# Editing a minibinder against a VRR-NUC domain-containing protein

The target was a VRR-NUC domain-containing protein from Bacillota.

Target sequence: MGKEKVFENKVKSFLKMNDAYFFKYWGGGNFTKAGVPDIIACIKGRFMGIEIKGPNGKPTELQIHNLKKIDDAGGYGILLYPKDFKIFMNLIHSITTPYRYGHSEDDIFYQGMEEEMYKVLKGVWFHDG

Starting binder: MSKSEKKKLEKEQKKIKKKYKKLQKQLKELEKKGGSKEEIKKLREKINDVATKNFDIDDKIEE

Here is the predicted structure of the unmutated complex.
Amino acid sequence: MGKEKVFENKVKSFLKMNDAYFFKYWGGGNFTKAGVPDIIACIKGRFMGIEIKGPNGKPTELQIHNLKKIDDAGGYGILLYPKDFKIFMNLIHSITTPYRYGHSEDDIFYQGMEEEMYKVLKGVWFHDG
Amino acid sequence: MSKSEKKKLEKEQKKIKKKYKKLQKQLKELEKKGGSKEEIKKLREKINDVATKNFDIDDKIEE
């Protein structure tokens, strides 16, 4: 089994452990959207597009474009390498309350941690210059 | 793998998932009451180690 597939299985296992709703996106039909992240997930109301790479994998320009579109829409655009898996796990640990249930003082505190972890993950593919 | 072996792995996996969720609750309580950065880091590492054990079991079941 290739290194990318082994890592993808770890990510799926972790998503299941955290009660995420997710599926693999299989493009390639005439009516499918190109460059969509490998995994589309919902975790406590957060929309995530996760592009899985092996250690030496490179994203296409179209894959980066889709991650940016997800980020622009308020979701999580994630380009995920094995070296960054601990940071991804910590992001998931910081997510506590579904968006629908309100924003207590505790929710605001954890949202700050969530934002910081996503900034680190976004920095994998996002460049201002 | 036999049905018996698979059921044994699934039972162990349920125990690991329970421990994982218990540790997640402990982490949230520690963060809420202002635990030190070092305490939080150590608990996160413990949680991630438990998650890794579950990954290994999932791999065996999926074979």
């Amino acid at each position: 089994m290739g290194k990318e597939k082994v890592f993808e299985n770890k990510v799926k296992s972790f998503l299941k452990m955290n009660d995420a709703y997710f599926f693999k996106y299989w493009g390639g039909g005439n009516f499918t959207k190109a460059g969509v992240p490998d995994i589309i997930a919902c975790i406590k109301g957060r929309f995530m597009g996760i592009e899985i790479k092996g250690p030496n994998g490179k994203p296409t320009e179209l894959q980066i474009h889709n991650l940016k579109k997800i980020d622009d829409a308020g979701g999580y655009g994630i380009l995920l390498y094995p070296k960054d898996f601990k940071i991804f796990m910590n992001l998931i640990h910081s997510i506590t309350t579904p968006y629908r249930y309100g924003h207590s003082e505790d929710d605001i505190f954890y949202q700050g941690m969530e934002e910081e972890m996503y900034k680190v993950l976004k920095g994998v593919w996002f460049h201002d210059g | 793998m036999s049905k018996s072996e698979k059921k044994k792995l699934e039972k162990e996996q349920k125990k690991i998932k329970k421990k994982y969720k218990k540790l997640q609750k402990q982490l949230k309580e520690l963060e809420k009451k202002g635990g030190s950065k070092e305490e939080i880091k150590k608990l996160r590492e413990k949680i991630n180690d438990v998650a890794t054990k579950n990954f290994d079991i999932d791999d065996k079941i999926e074979e």

All structures and binding outcomes here were computed, and none was checked by experiment.

## The patch around target Phe14

The first design was K28R+F55E. Binder Lys28 had touched target His93, Thr96 and Tyr110, while Phe55 lay against target Lys10, Ser13, Phe14 and Phe85. Once edited, the binder was predicted to grip far more loosely than the starting sequence, which remained the incumbent, the best design so far. No reliable pose emerged. Burying a carboxylate beside two aromatic rings was a plausible cause, though neither edit was isolated.

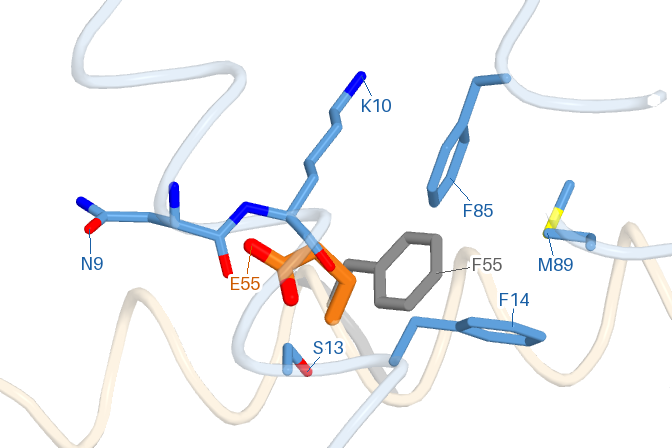
F55E laid onto the earlier pose, with the old side chain gray, the new one orange and target residues, including Phe14 and Phe85, blue. Here and below, any dashes link polar atoms that lie close in one sampled model; only those that persist from model to model count as bonds in the text.

N54I+F55V changed the same ring along with binder Asn54, which had hydrogen-bonded to target Ser13 and touched Met17. This design was a weaker predicted binder and could not be placed with confidence. Valine may have been too short to cover the patch, or the Ser13 bond may have been missed.

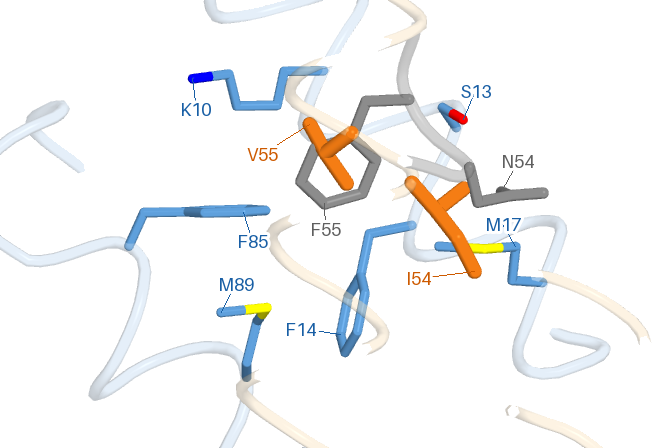
N54I+F55V beside target Ser13, Phe14, Met17 and Phe85.

## Around target Asn90, His93 and Met113

E31K+R44K replaced binder Glu31, which had rested on target Met113, and Arg44, which had rested on target Asn90. In silico, affinity declined relative to the incumbent. With no dependable pose, contacts could not explain why.

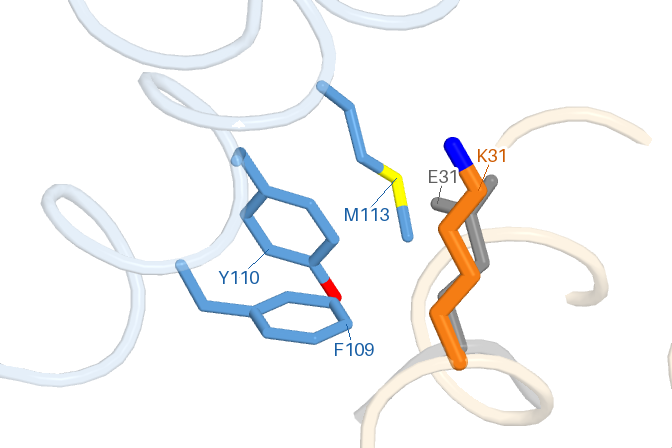
E31K laid onto the earlier pose, near target Phe109, Tyr110 and Met113.

R44F exchanged that arginine beside target Asn90 for an aromatic ring. Predicted binding rose sharply, and the design became the incumbent. Phe44 packed against target Asn90 and His93. The pose shifted, bringing binder Lys37 and Lys41 onto target Met113 while Lys28 let go of target Tyr110. This surface probably suited a flat, nonpolar ring better than a flexible cation.

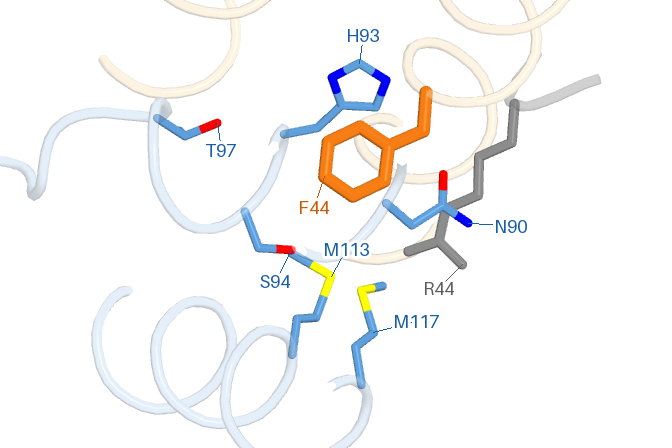
R44F among target Asn90, His93, Met113 and Met117.

F44R+F55G restored the arginine where Phe44 had met target Asn90 and His93, and removed the side chain lying on target Phe14 and Phe85. The modelled binder badly underperformed the incumbent and had no credible pose. Undoing R44F presumably contributed, and glycine would both leave the aromatic patch bare and loosen the helix.

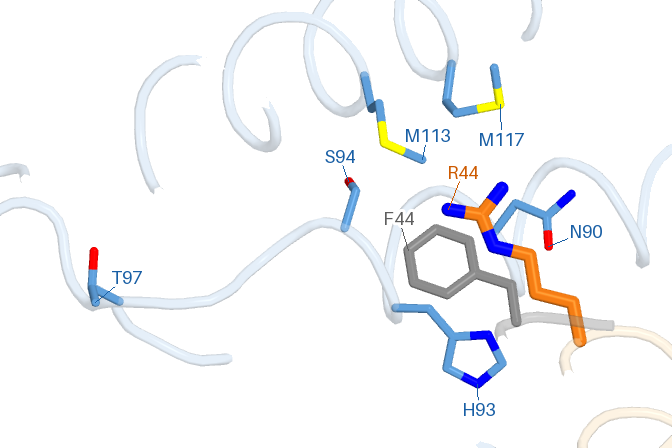
F44R beside target Asn90, His93 and Met113.

K28A+T52D altered two peripheral binder residues: Lys28 now only grazed target Thr96, and Thr52 had no consistent partner. The edited binder was expected to grip more tightly, and both edits were carried forward. Ala28 brushed target Thr97 and Pro98, and Asp52 brushed target Met89. Elsewhere, binder Tyr20 and Leu27 gained packing on target His93, and Phe55 on target Met89. The benefit may have come from better overall seating, but could not be assigned to either edit.

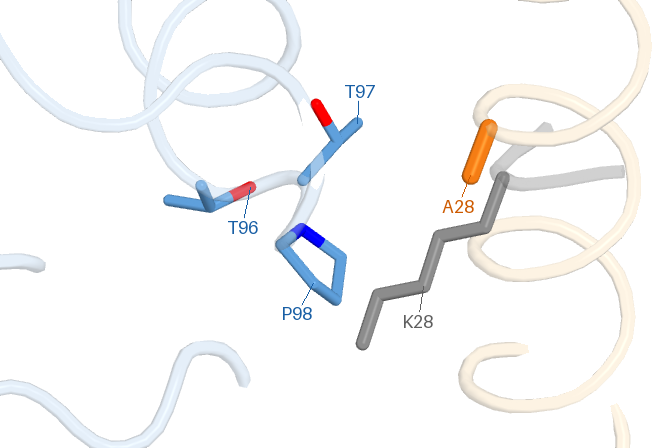
K28A near target Thr96, Thr97 and Pro98.

## The binder's loop and its flanking helices

In G35Y+F44N, the loop glycine had made a backbone hydrogen bond to target Tyr110, and Phe44 had covered target Asn90, His93 and Met113. The design was a much weaker predicted binder, with no trustworthy placement. A small amide probably could not replace the ring, although tyrosine might also have strained the loop.

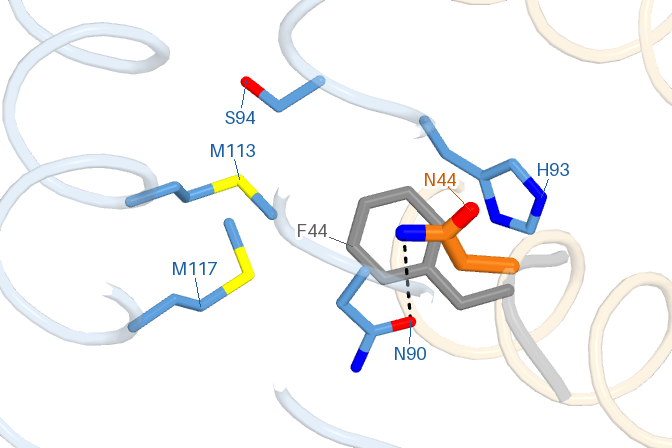
F44N facing target Asn90, His93 and Met113.

G34D+F55D put aspartates at binder Gly34, which had skimmed target Tyr110, and Phe55, whose target partners included Phe14, Phe85 and Met89. Computed affinity fell steeply, and the pose became uncertain. Every design lacking Phe55 had lost ground, suggesting a need for a large hydrophobic group there, although each carried a second edit.

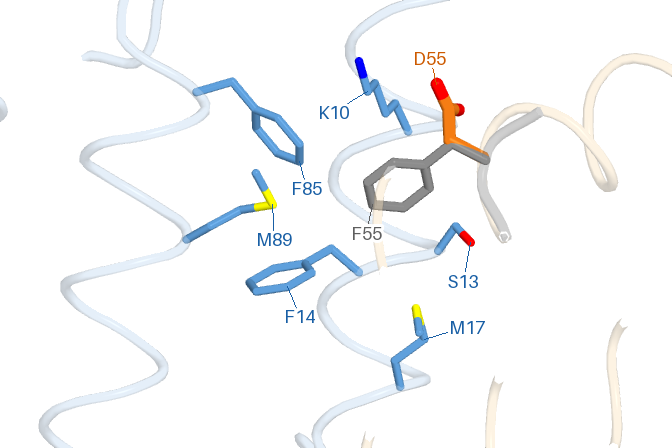
F55D laid onto the earlier pose, against target Phe14, Phe85 and Met89.

## Around target Asn18 and Tyr110

Q24N+G35A shortened binder Gln24, hydrogen-bonded to target Asn18, and added a methyl to the glycine bonded to target Tyr110. Predicted binding went down. Ala35 kept the backbone bond, but Asn24 lost target Asn18 and only brushed His93, and binder Lys21 lost its bond to the target Met17 backbone. The shorter amide's limited reach seemed the likelier cause.

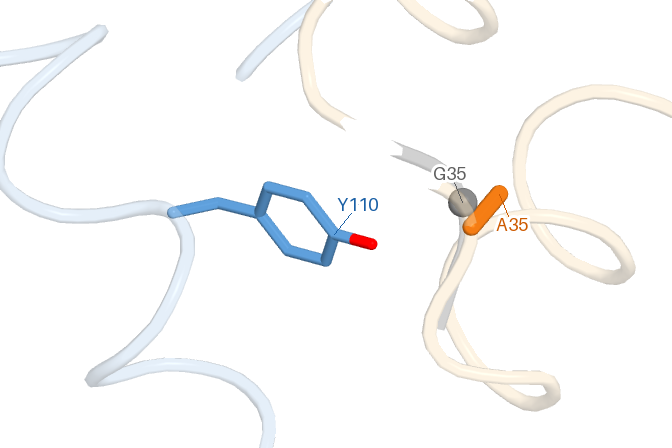
G35A beside target Tyr110.

Q24R+I40L changed the same partner of target Asn18 together with binder Ile40, which had packed against target Tyr110 and Met113. In the prediction, the binder fell far short of the incumbent. Arg24 bonded to target Asn18, Thr96 and the His93 backbone, while Leu40 lay on target Phe109 and Tyr110. However, the pose moved, and binder Lys21 lost its bond to target Met17 and its salt bridge with Asp19. Those losses may have outweighed the new bonds.

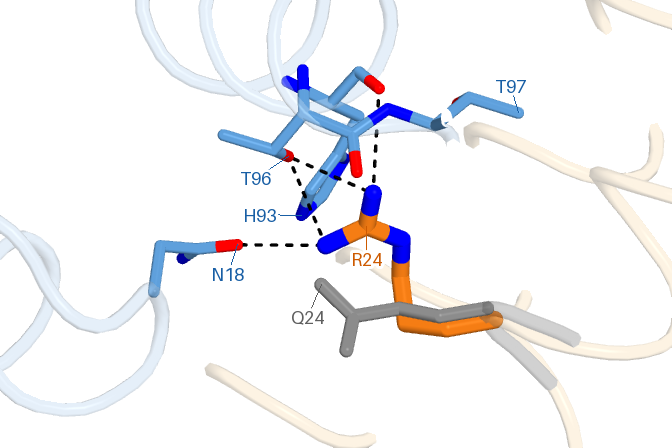
Q24R among target Asn18, His93, Thr96 and Thr97.

## Between target Met17 and His93

I47N+N54V made binder Ile47, on target His93, polar, and made Asn54, on target Ser13 and Met17, nonpolar. The predicted grip was about as tight as before, so the incumbent stayed. Asn47 still touched target His93 and Val54 still touched target Met17, but the Ser13 bond was gone. That bond seemed dispensable, unless the edits offset each other.

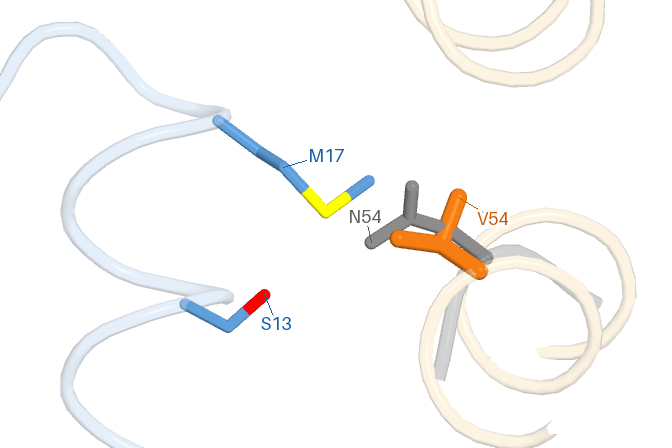
N54V next to target Ser13 and Met17.

A51E placed an acid where the binder's alanine had nestled against target Phe14 and Met17. This was a far weaker binder by prediction, without a convincing pose. The site probably had neither room for glutamate nor enough water to solvate its charge.

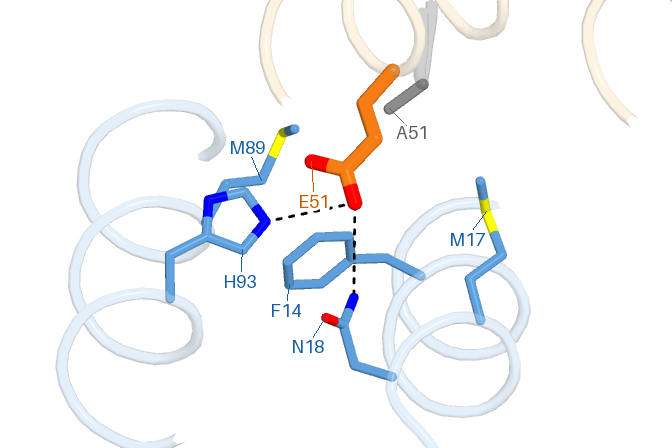
A51E facing target Phe14, Met17, Met89 and His93.

A51L+D58S put leucine at that site and replaced binder Asp58, which had hydrogen-bonded to target Ser13. In silico, affinity dropped far below the incumbent's, and no pose was reliable. Since charged and nonpolar replacements both fared badly, crowding at position 51 was a reasonable inference, though D58S may have contributed.

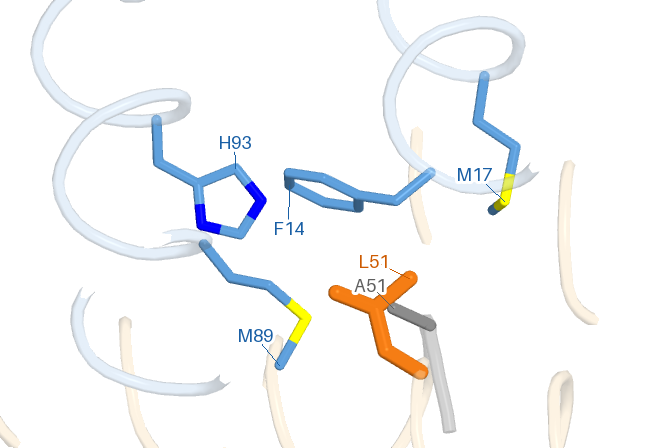
A51L among target Phe14, Met17, Met89 and His93.

Y20F removed the hydroxyl from binder Tyr20, which had packed against target Met17, Asn18 and His93 and hydrogen-bonded to Asn18. Predicted binding stayed put, and the incumbent was kept. Phe20 lost the bond, retained the packing and added target Phe14, perhaps an even trade.

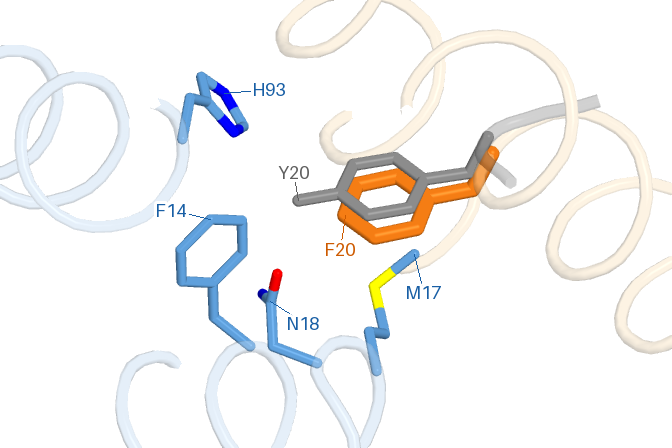
Y20F against target Phe14, Met17, Asn18 and His93.

Q24R, this time alone, replaced the glutamine bonded to target Asn18. The modelled binder greatly underperformed the incumbent. Arg24 again added bonds to target Thr96 and the His93 backbone, and binder Lys21 again lost target Met17 and Asp19. Arginine thus sufficed for a large predicted loss, probably by displacing its neighbors. More hydrogen bonds at one position did not make a better interface.

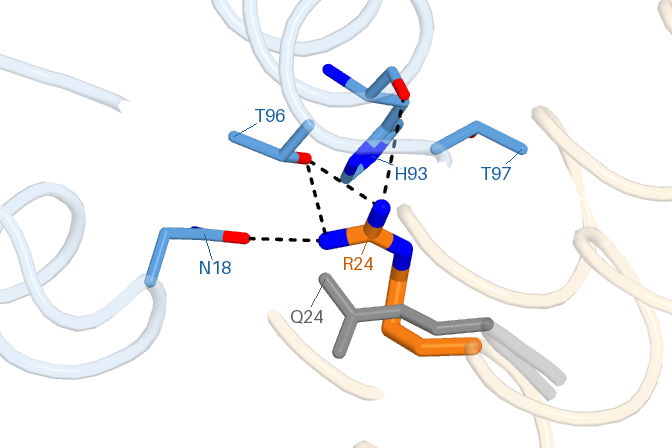
Q24R near target Asn18, His93 and Thr96.

## From target Tyr110 across to Ser13

I40R+N48V changed binder Ile40, on target Tyr110 and Met113, and Asn48, which had touched target Met89 and bonded to Asn90 and His93. The binder was expected to hold about as tightly as the incumbent and was not adopted. Arg40 found no stable partner, while Val48 packed against target Lys86 and Met89. The pose shifted, and new hydrogen bonds, including binder Glu31 to target His93, may have compensated.

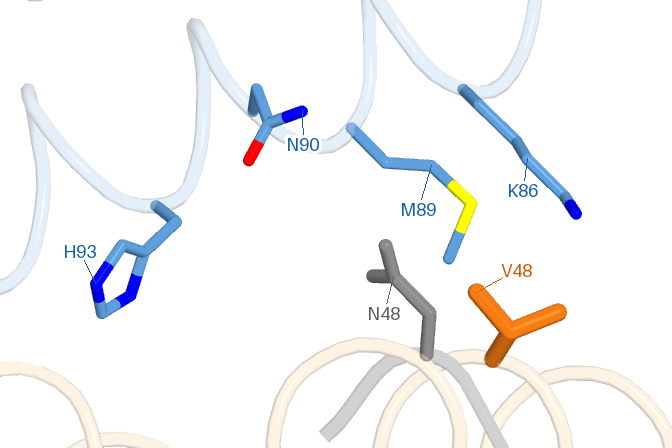
N48V beside target Lys86, Met89, Asn90 and His93.

Y20F+E31Y combined removal of the hydroxyl near target Asn18 with replacement of binder Glu31, which had bonded to target Thr97 and packed against Thr97 and Tyr110. The design was a stronger predicted binder and became the incumbent. Phe20 again reached target Phe14, Tyr31 lay against target Thr97, Tyr99 and Tyr110, and binder Phe44 gained target Met117. Because Y20F alone had been neutral, the gain pointed to E31Y, at least alongside Phe20, plausibly through aromatic packing.

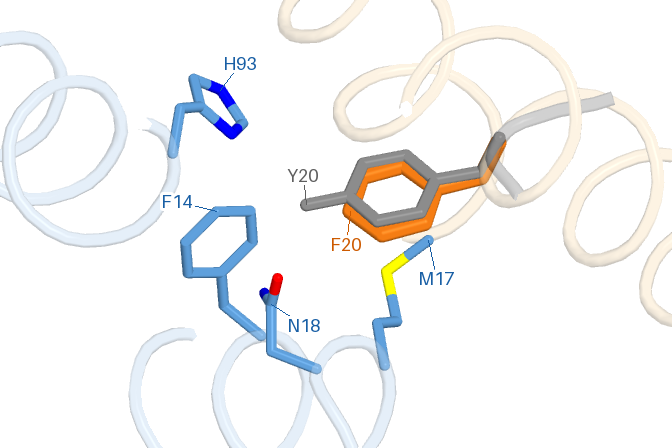
Y20F with target Phe14, Met17, Asn18 and His93.

Q24N+D58F altered two hydrogen-bonding binder residues, Gln24 at target Asn18 and Asp58 at target Ser13. Computed affinity declined sharply. Asn24 made no lasting contact, and Phe58 settled on target Asn9 and Lys10. In the shifted pose, binder Phe20 left target Phe14 and Tyr31 left target Tyr110. Losing the Asn18 bond probably hurt, and the new ring may have drawn the binder out of register.

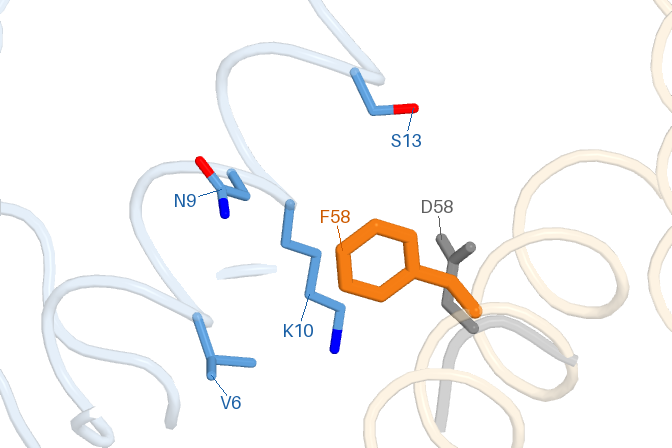
D58F with the old binder laid onto the new pose, near target Val6, Asn9, Lys10 and Ser13.

## The whole interface

The best design carried Y20F+K28A+E31Y+R44F+T52D and was predicted to bind far better than the start, with a confidently modelled interface.

Its sequence: MSKSEKKKLEKEQKKIKKKFKKLQKQLAELYKKGGSKEEIKKLFEKINDVADKNFDIDDKIEE

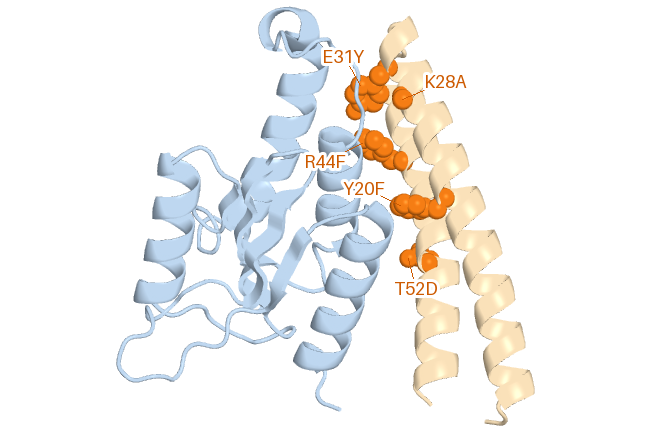
The final complex, with the target pale blue, the binder pale orange and side chains differing from the start as orange spheres.

The predictions favored aromatic rings on both binder helices. The clearest case was Phe44, over target Asn90, His93, Met113 and Met117. Paired edits supported Tyr31 beside target Tyr99 and Tyr110, and Phe55 on target Phe14, Phe85 and Met89. Binder position 20 accepted either phenylalanine or tyrosine.

Among those rings, they favored a small Ala51 against target Phe14 and Met17, Gln24 reaching target Asn18, and a pose that kept Lys21 paired with target Asp19. Binder Ala28 and Asp52 helped as a pair, while positions 40, 47, 48 and 54 tolerated change in some combinations. The predictions argued against trading the rings at binder positions 44 and 55 for small or charged residues, enlarging position 51, or replacing Gln24 with a shorter amide or a longer cation.